# Designing a minibinder for a hemerythrin-like protein

The target is a hemerythrin-like domain-containing protein from unclassified Candidatus Margulisiibacteriota.

Target sequence: MMDILQLIKRDHDLVKNALTELKSTTDNTLSKRQDLFETILTELSLHLSTEEDTLYQAFKGKAQVHELLLESLEEHYELESMLDNLSKMPVDQERWIPKLVVLIELLILHAGKEEIKVFQATRDLFNSEQLNEMGRQFELRKNERRTEIKKAA

Starting binder: RLEEMLFHASLAKLDGLAREIDATDDPDEAAELRRRFRKTYRAVMRYVARNGVTDPEILELLERLEKYMR

In silico complex, binder last:
């Protein structure tokens, strides 16, 4: 059984690996680029929103983590904005890969900060039973949303 | 939010598929590309109907692309 911190770390690793593969696509592999981007768009957006609805929700009202919460939310807003911009561009447009590179850099910075500062603050606030319960909710909510997106398509 | 981003990504996908259909001489490849086009186009049109999309640039694009549905 994985707690919410282990699950968040797993998601970060999966998305980073997928983005590295996406960055390596060429004009000869545009169908692959498009398919990978749609998967990453789905998985990263679900990760960010589920993190907000579980871990970040648990931070609300706690002065100890208020500034960290606000910073994290701003980083999520910027990541979502970059995803939105990429979704509106043809994937073979000359600036598409450069914009993706900037997104990757922001994600690496955000994930690294989160895995150190947010994880430590979380361990200071919650015991292992609470972290396990948040992990169950994190997986449940993310899978429900993924299913809803697949059904709508 | 996510659905809207996926919608825009699907619109870009349709443009790409149309170009591939036009560029291929292989009948089996063309048939597969048209199958993928039809699936994506139907999903896009469901979103348009469900959400009341009225953007004239999007609607004009979809009208031009309809010929790939046959």

All structures and binding effects here are computed predictions, so experiments might show something different.

## 1. Mutant G16L

Q: Is predicted binding tighter or looser after G16L?

A: Tighter. Gly16, in the binder's first helix, has no lasting contact with the target, whereas leucine rests against target Leu30. The gain probably comes from burying hydrophobic surface, and leucine also suits a helix better than glycine. This mutant becomes the template, the best design so far, on which further swaps are made.

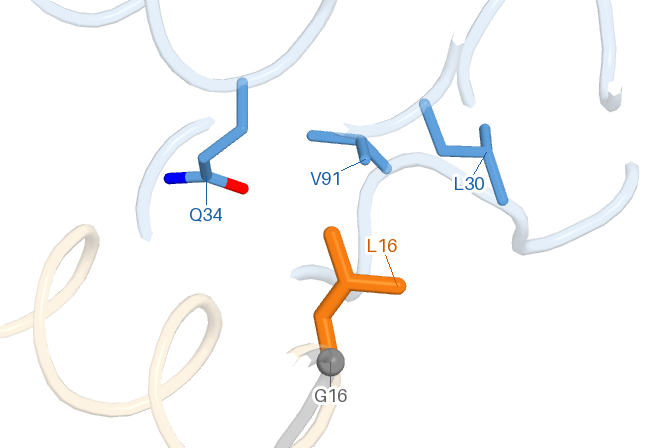
G16L near target Leu30, Gln34 and Val91, with the old side chain gray, the new one orange and target residues blue. Only one of the repeated predictions is pictured each time, with dashes for its possible hydrogen bonds; a bond that most other predictions lack is treated as absent in the text.

## 2. Mutant R36N

Q: Which way does computed affinity move with R36N?

A: It stays about level. Arg36, in the binder's second helix, hydrogen-bonds to target Ser31 and forms a salt bridge with target Asp35. The shorter asparagine keeps neither, and binder Lys13 loses its bridge to target Glu38. These links apparently add little, perhaps because water competes for them. The template keeps Arg36.

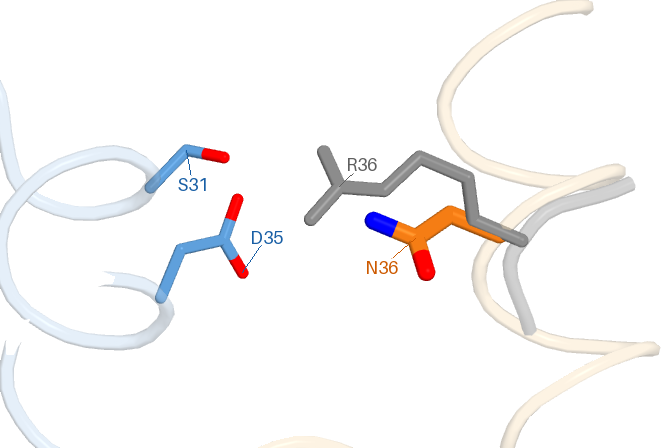
R36N beside target Ser31 and Asp35.

## 3. Mutant L2Q

Q: Does L2Q raise, lower or preserve predicted binding?

A: It lowers it sharply. Leu2, at the start of the binder's first helix, nestles among target Leu41, Thr42, Ser45, Leu46 and Ile149. With glutamine, the binder cannot be placed reliably, so its contacts are unknown. A polar amide is probably a poor match for this largely hydrophobic patch. Leu2 stays.

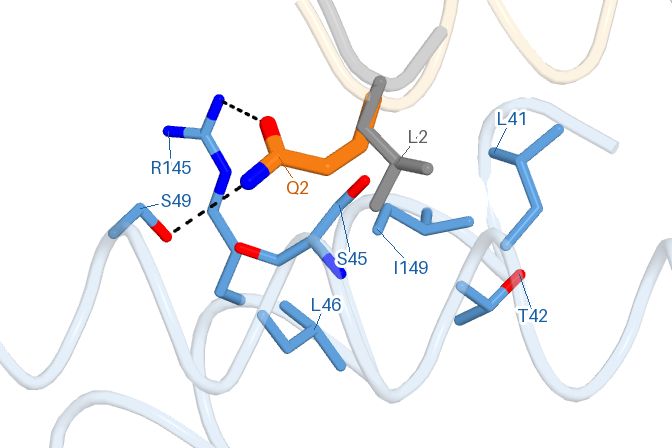
L2Q with target residues including Leu41, Leu46 and Ile149.

## 4. Mutant M5I

Q: How does M5I affect modelled recognition of the target?

A: Recognition suffers. Met5, in the binder's first helix, touches target Leu41, Leu83 and Asp84. Isoleucine keeps Leu41 and Asp84 but misses Leu83, which suggests that methionine's long, flexible chain reaches where a branched one cannot. The swap is dropped.

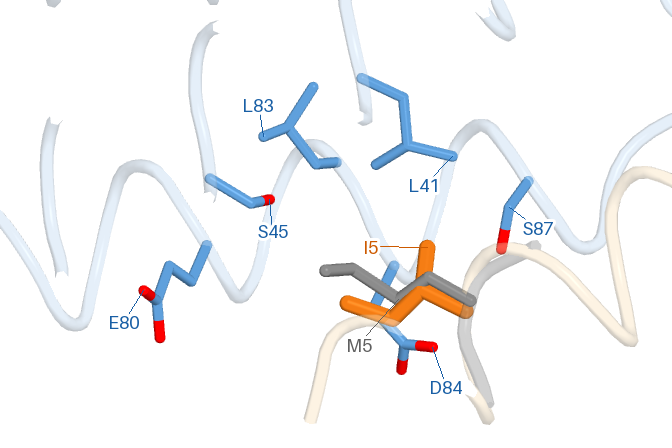
M5I with target residues including Leu41, Leu83 and Asp84.

## 5. Mutant E3L

Q: In what direction, if any, is E3L expected to move binding?

A: It hardly moves. Glu3, in the binder's first helix, already lies against target Ile149. Leucine keeps that contact and adds target Ala152, but the extra hydrophobic contact brings no clear benefit, possibly because it stays partly exposed. The template is unchanged.

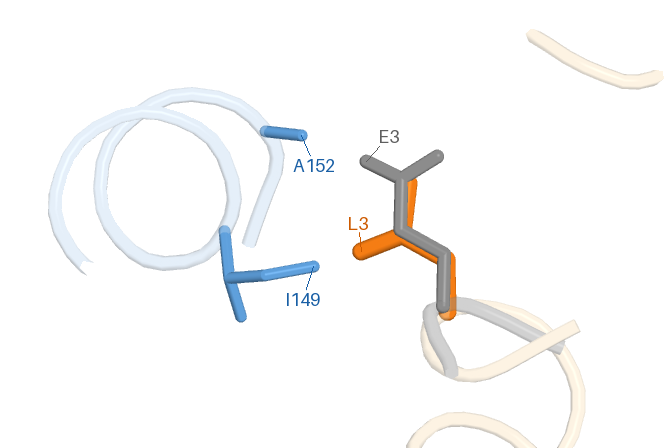
E3L beside target Ile149 and Ala152.

## 6. Mutant A12R

Q: Tighter or looser predicted binding after A12R?

A: Tighter. Ala12, in the binder's first helix, makes no consistent target contact, but arginine stretches to Met89 and Pro90 in a target loop. Binder Leu16 also picks up target Gln34. No new salt bridge appears, so arginine's length may matter more than its charge. This mutant becomes the template.

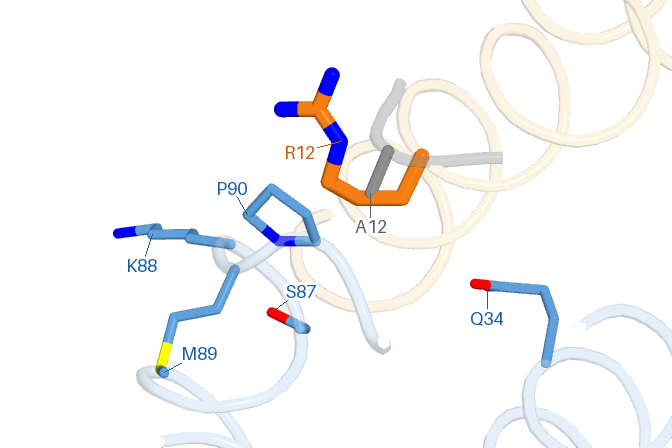
A12R with target residues including Lys88, Met89 and Pro90.

## 7. Mutant L2F

Q: Which direction does computed affinity take with L2F?

A: Downward. Phenylalanine at binder position 2 retains leucine's contacts with target Leu41, Thr42, Ser45 and Ile149 but loses Leu46. Binder Leu6 also parts from target Leu41. The ring is hydrophobic, but seems too bulky or rigid to settle in as leucine does. The template keeps Leu2.

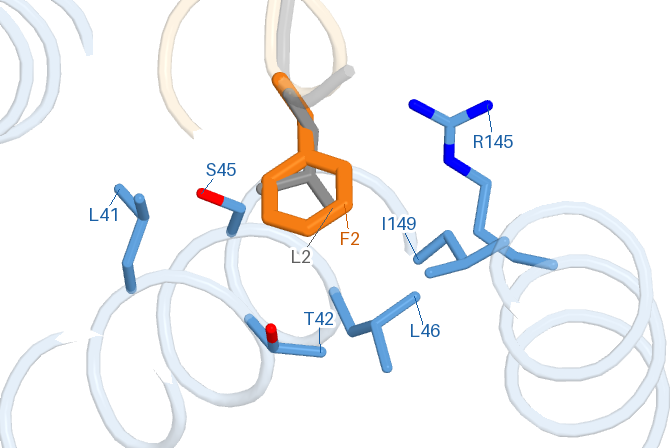
L2F with target residues including Leu41, Leu46 and Ile149.

## 8. Mutant R19E

Q: Is R19E predicted to raise, lower or preserve binding?

A: To lower it. Arg19, in the binder's first helix, forms a salt bridge with Asp92 in a target loop. Glutamate holds no target contact. Losing the bridge is the likely cost, and the two negative charges may also repel. The swap is set aside.

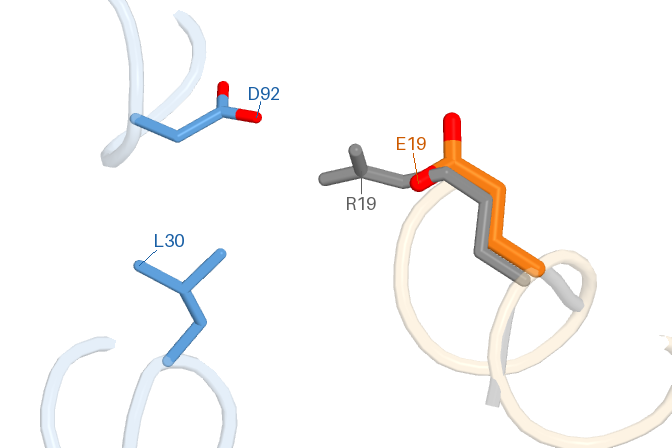
R19E near target Leu30 and Asp92.

## 9. Mutant R19Q

Q: What does R19Q do to modelled recognition of the target?

A: It weakens it. Glutamine at binder position 19 also gives up the bridge to target Asp92 and finds no other partner. Since a neutral residue falls short too, repulsion alone cannot explain the losses here, and arginine's charge and reach probably help. Arg19 stays.

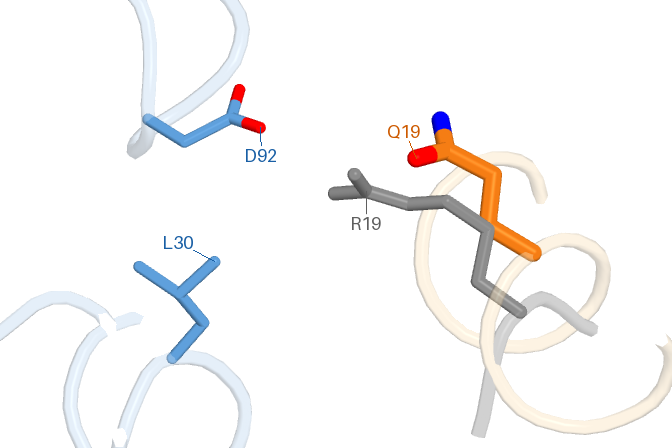
R19Q near target Leu30 and Asp92.

## 10. Mutant L2Q with Arg12 present

Q: Which way, if any, does L2Q move predicted binding on the current template?

A: Steeply downward. This time binder Gln2 can be placed: it touches target Ser45 and Ile149, and hydrogen-bonds to the Ser45 backbone and to Ser49. However, leucine's contacts with target Leu41, Thr42 and Leu46 are gone. The new bonds apparently cannot repay the lost hydrophobic packing, and Leu2 remains.

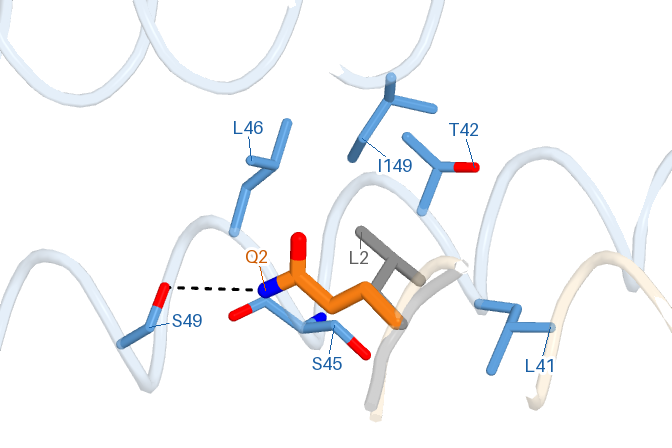
L2Q with target residues including Leu41, Ser45, Leu46 and Ser49.

## 11. Mutant K13P

Q: Is binding expected to be tighter or looser after K13P?

A: Much looser. Lys13, midway along the binder's first helix, leans on target Gln34 and forms salt bridges with target Asp35 and Glu38. The proline mutant yields no dependable binding arrangement. Proline offers those acids no polar partner and probably distorts the helix as well. It is not kept.

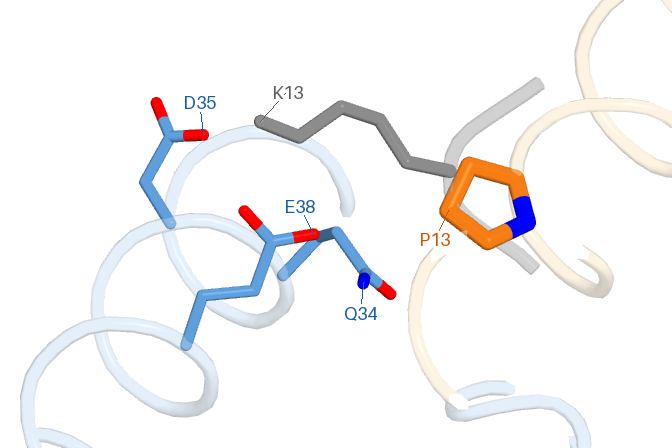
K13P beside target Gln34, Asp35 and Glu38.

## 12. Mutant L16K

Q: Where does computed affinity go with L16K?

A: Far downward. Binder Leu16 contacts target Leu30 and Gln34. Lysine still touches Leu30 and hydrogen-bonds to target Ser31, but loses Gln34, while binder Ala9 loses contact with target Glu38. Placing a charge beside hydrophobic Leu30 likely costs more than the new bond returns. Leu16 stays.

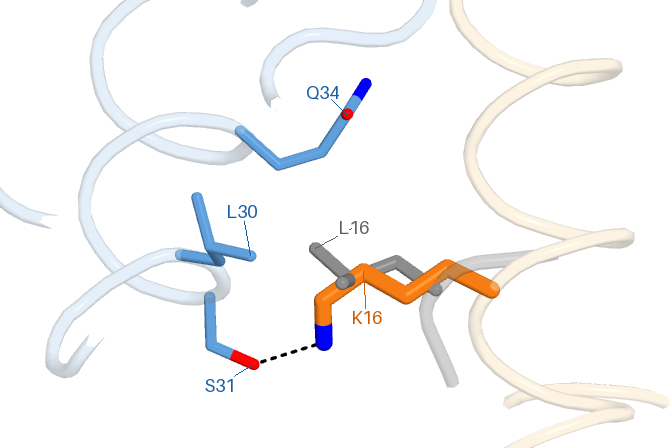
L16K beside target Leu30, Ser31 and Gln34.

## 13. Mutant L6V

Q: Does L6V raise, lower or preserve modelled binding?

A: It roughly preserves it. Leu6, in the binder's first helix, sits against target Leu41, while the smaller valine only grazes target Leu41 and Thr42. Binder Arg12 gains contact with target Lys88. Either the changes offset each other or Leu6 contributes little. The template stands.

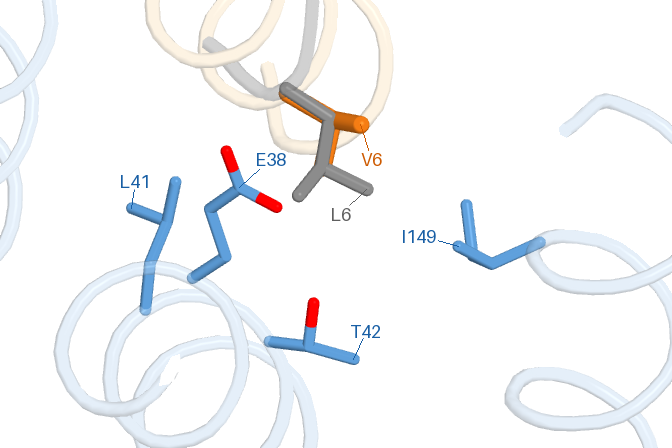
L6V with target residues including Leu41 and Thr42.

## 14. Mutant K13L

Q: How is K13L predicted to affect recognition of the target?

A: Recognition suffers badly. With leucine at binder position 13, the complex is too uncertain for contacts to be read. Leucine suits helices, so the likelier problem is chemical: unlike lysine, it has no polar group for target Asp35 and Glu38. The swap is dropped.

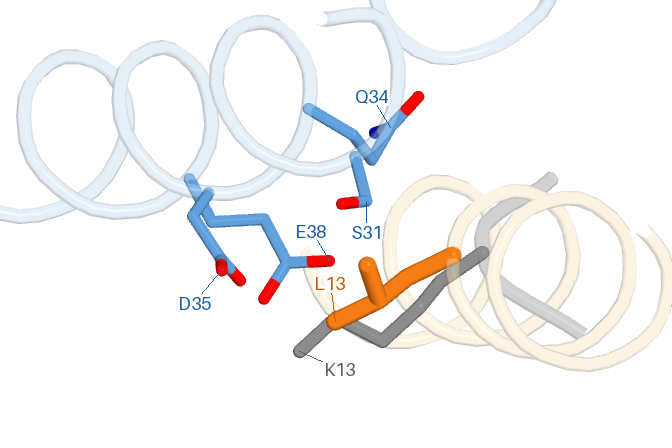
K13L with target Ser31, Gln34, Asp35 and Glu38.

## 15. Mutant H8L

Q: In what direction, if any, does H8L shift expected binding?

A: Strongly downward. His8, in the binder's first helix, lies against target Ser87 and Lys88, and leucine retains only Lys88. Binder Ala9 also loses its backbone-to-backbone hydrogen bond with target Ser87, and binder Arg12 loses target Met89. Histidine may help seat this whole stretch against the target. The template keeps it.

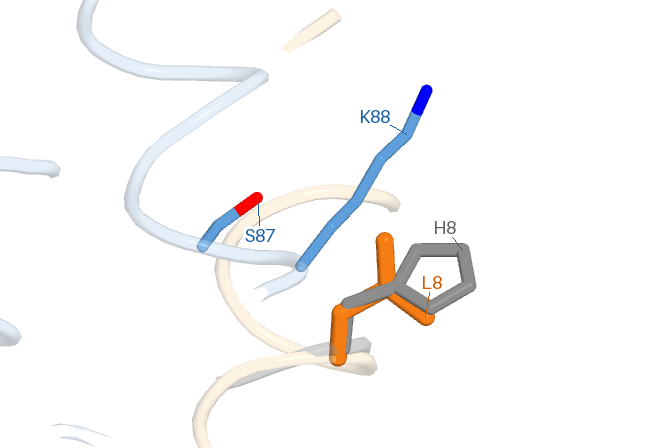
H8L beside target Ser87 and Lys88.

## 16. Mutant R50T

Q: Tighter or looser modelled binding after R50T?

A: Neither, really. Arg50, in the binder's second helix, only brushes target Ala152, and threonine makes no persistent contact. There seems to be little to lose at this fringe of the interface. The template is unchanged.

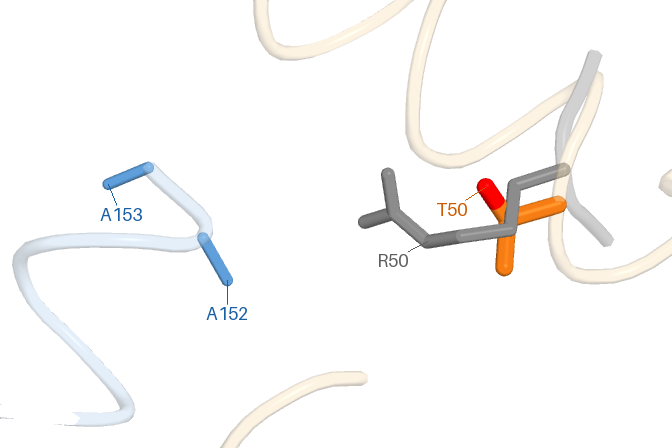
R50T near target Ala152 and Ala153.

## 17. Mutant L16F

Q: Which direction does predicted affinity move with L16F?

A: Downward. Phenylalanine at binder position 16 keeps target Leu30 but trades Gln34 for Ser31, and binder Ala9 again loses target Glu38. Hydrophobicity alone seems insufficient, with leucine's shape fitting better than a flat ring. Leu16 stays.

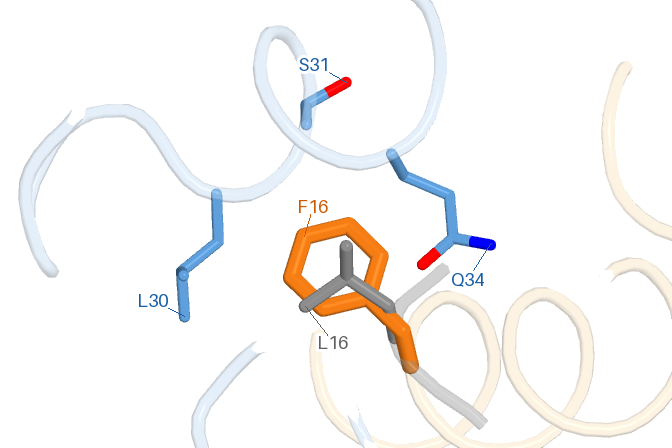
L16F beside target Leu30, Ser31 and Gln34.

## 18. Mutant K13H

Q: Does K13H raise, lower or preserve computed binding?

A: It raises it. Histidine at binder position 13 gives up lysine's salt bridges to target Asp35 and Glu38. It keeps the Gln34 contact, and both rests against Glu38 and hydrogen-bonds to it. Binder Arg12 gains target Lys88, while binder Ala9 loses target Glu38. A snug polar partner for Glu38 may matter more than a full charge. This mutant becomes the template.

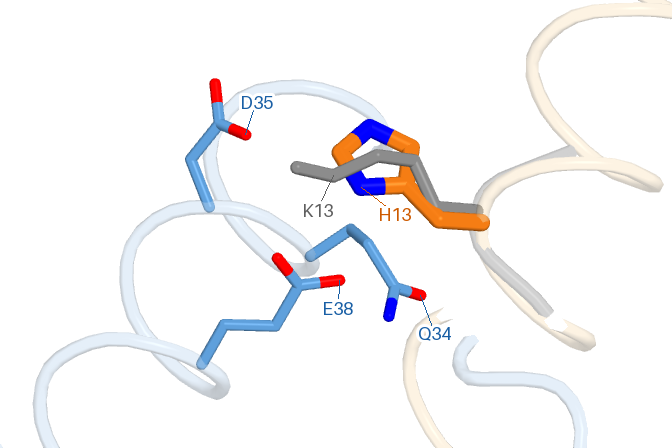
K13H beside target Gln34, Asp35 and Glu38.

## The final design

The best design carries G16L, A12R and K13H. It is predicted to bind far better than the starting binder, with a confidently modelled interface.

Final binder: RLEEMLFHASLRHLDLLAREIDATDDPDEAAELRRRFRKTYRAVMRYVARNGVTDPEILELLERLEKYMR

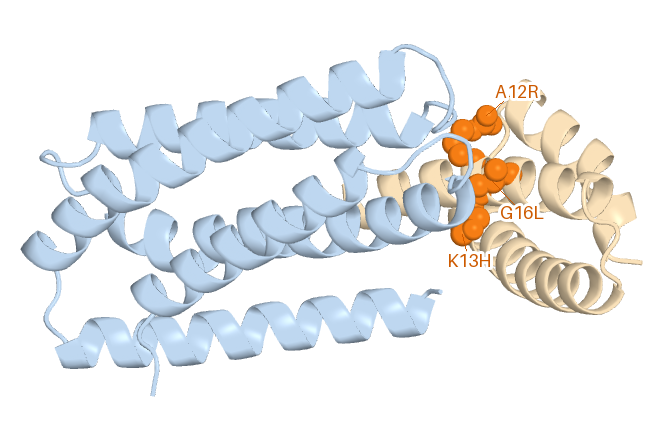
The final complex, with the target pale blue, the binder pale orange and the side chains that differ from the start as orange spheres.

## What this target wants

The predictions favor an interface carried mainly by the binder's first helix. At one end, they favor Leu2 in the patch around target Leu41, Leu46 and Ile149, and flexible Met5 reaching target Leu83. In the middle, His8 appears to support Ala9's backbone bond to target Ser87, long Arg12 meets the target loop at Met89 and Pro90, and position 13 needs a hydrogen-bond donor for target Glu38, with histidine preferred over lysine. Farther along, they favor Leu16 against target Leu30 and Gln34, and positively charged Arg19 opposite target Asp92.

Binder positions 3, 6, 36 and 50 tolerate the single swaps tried. The predictions argue against polar or aromatic replacements for Leu2 and Leu16, isoleucine at 5, leucine at 8, proline or leucine at 13, and removing the positive charge at 19.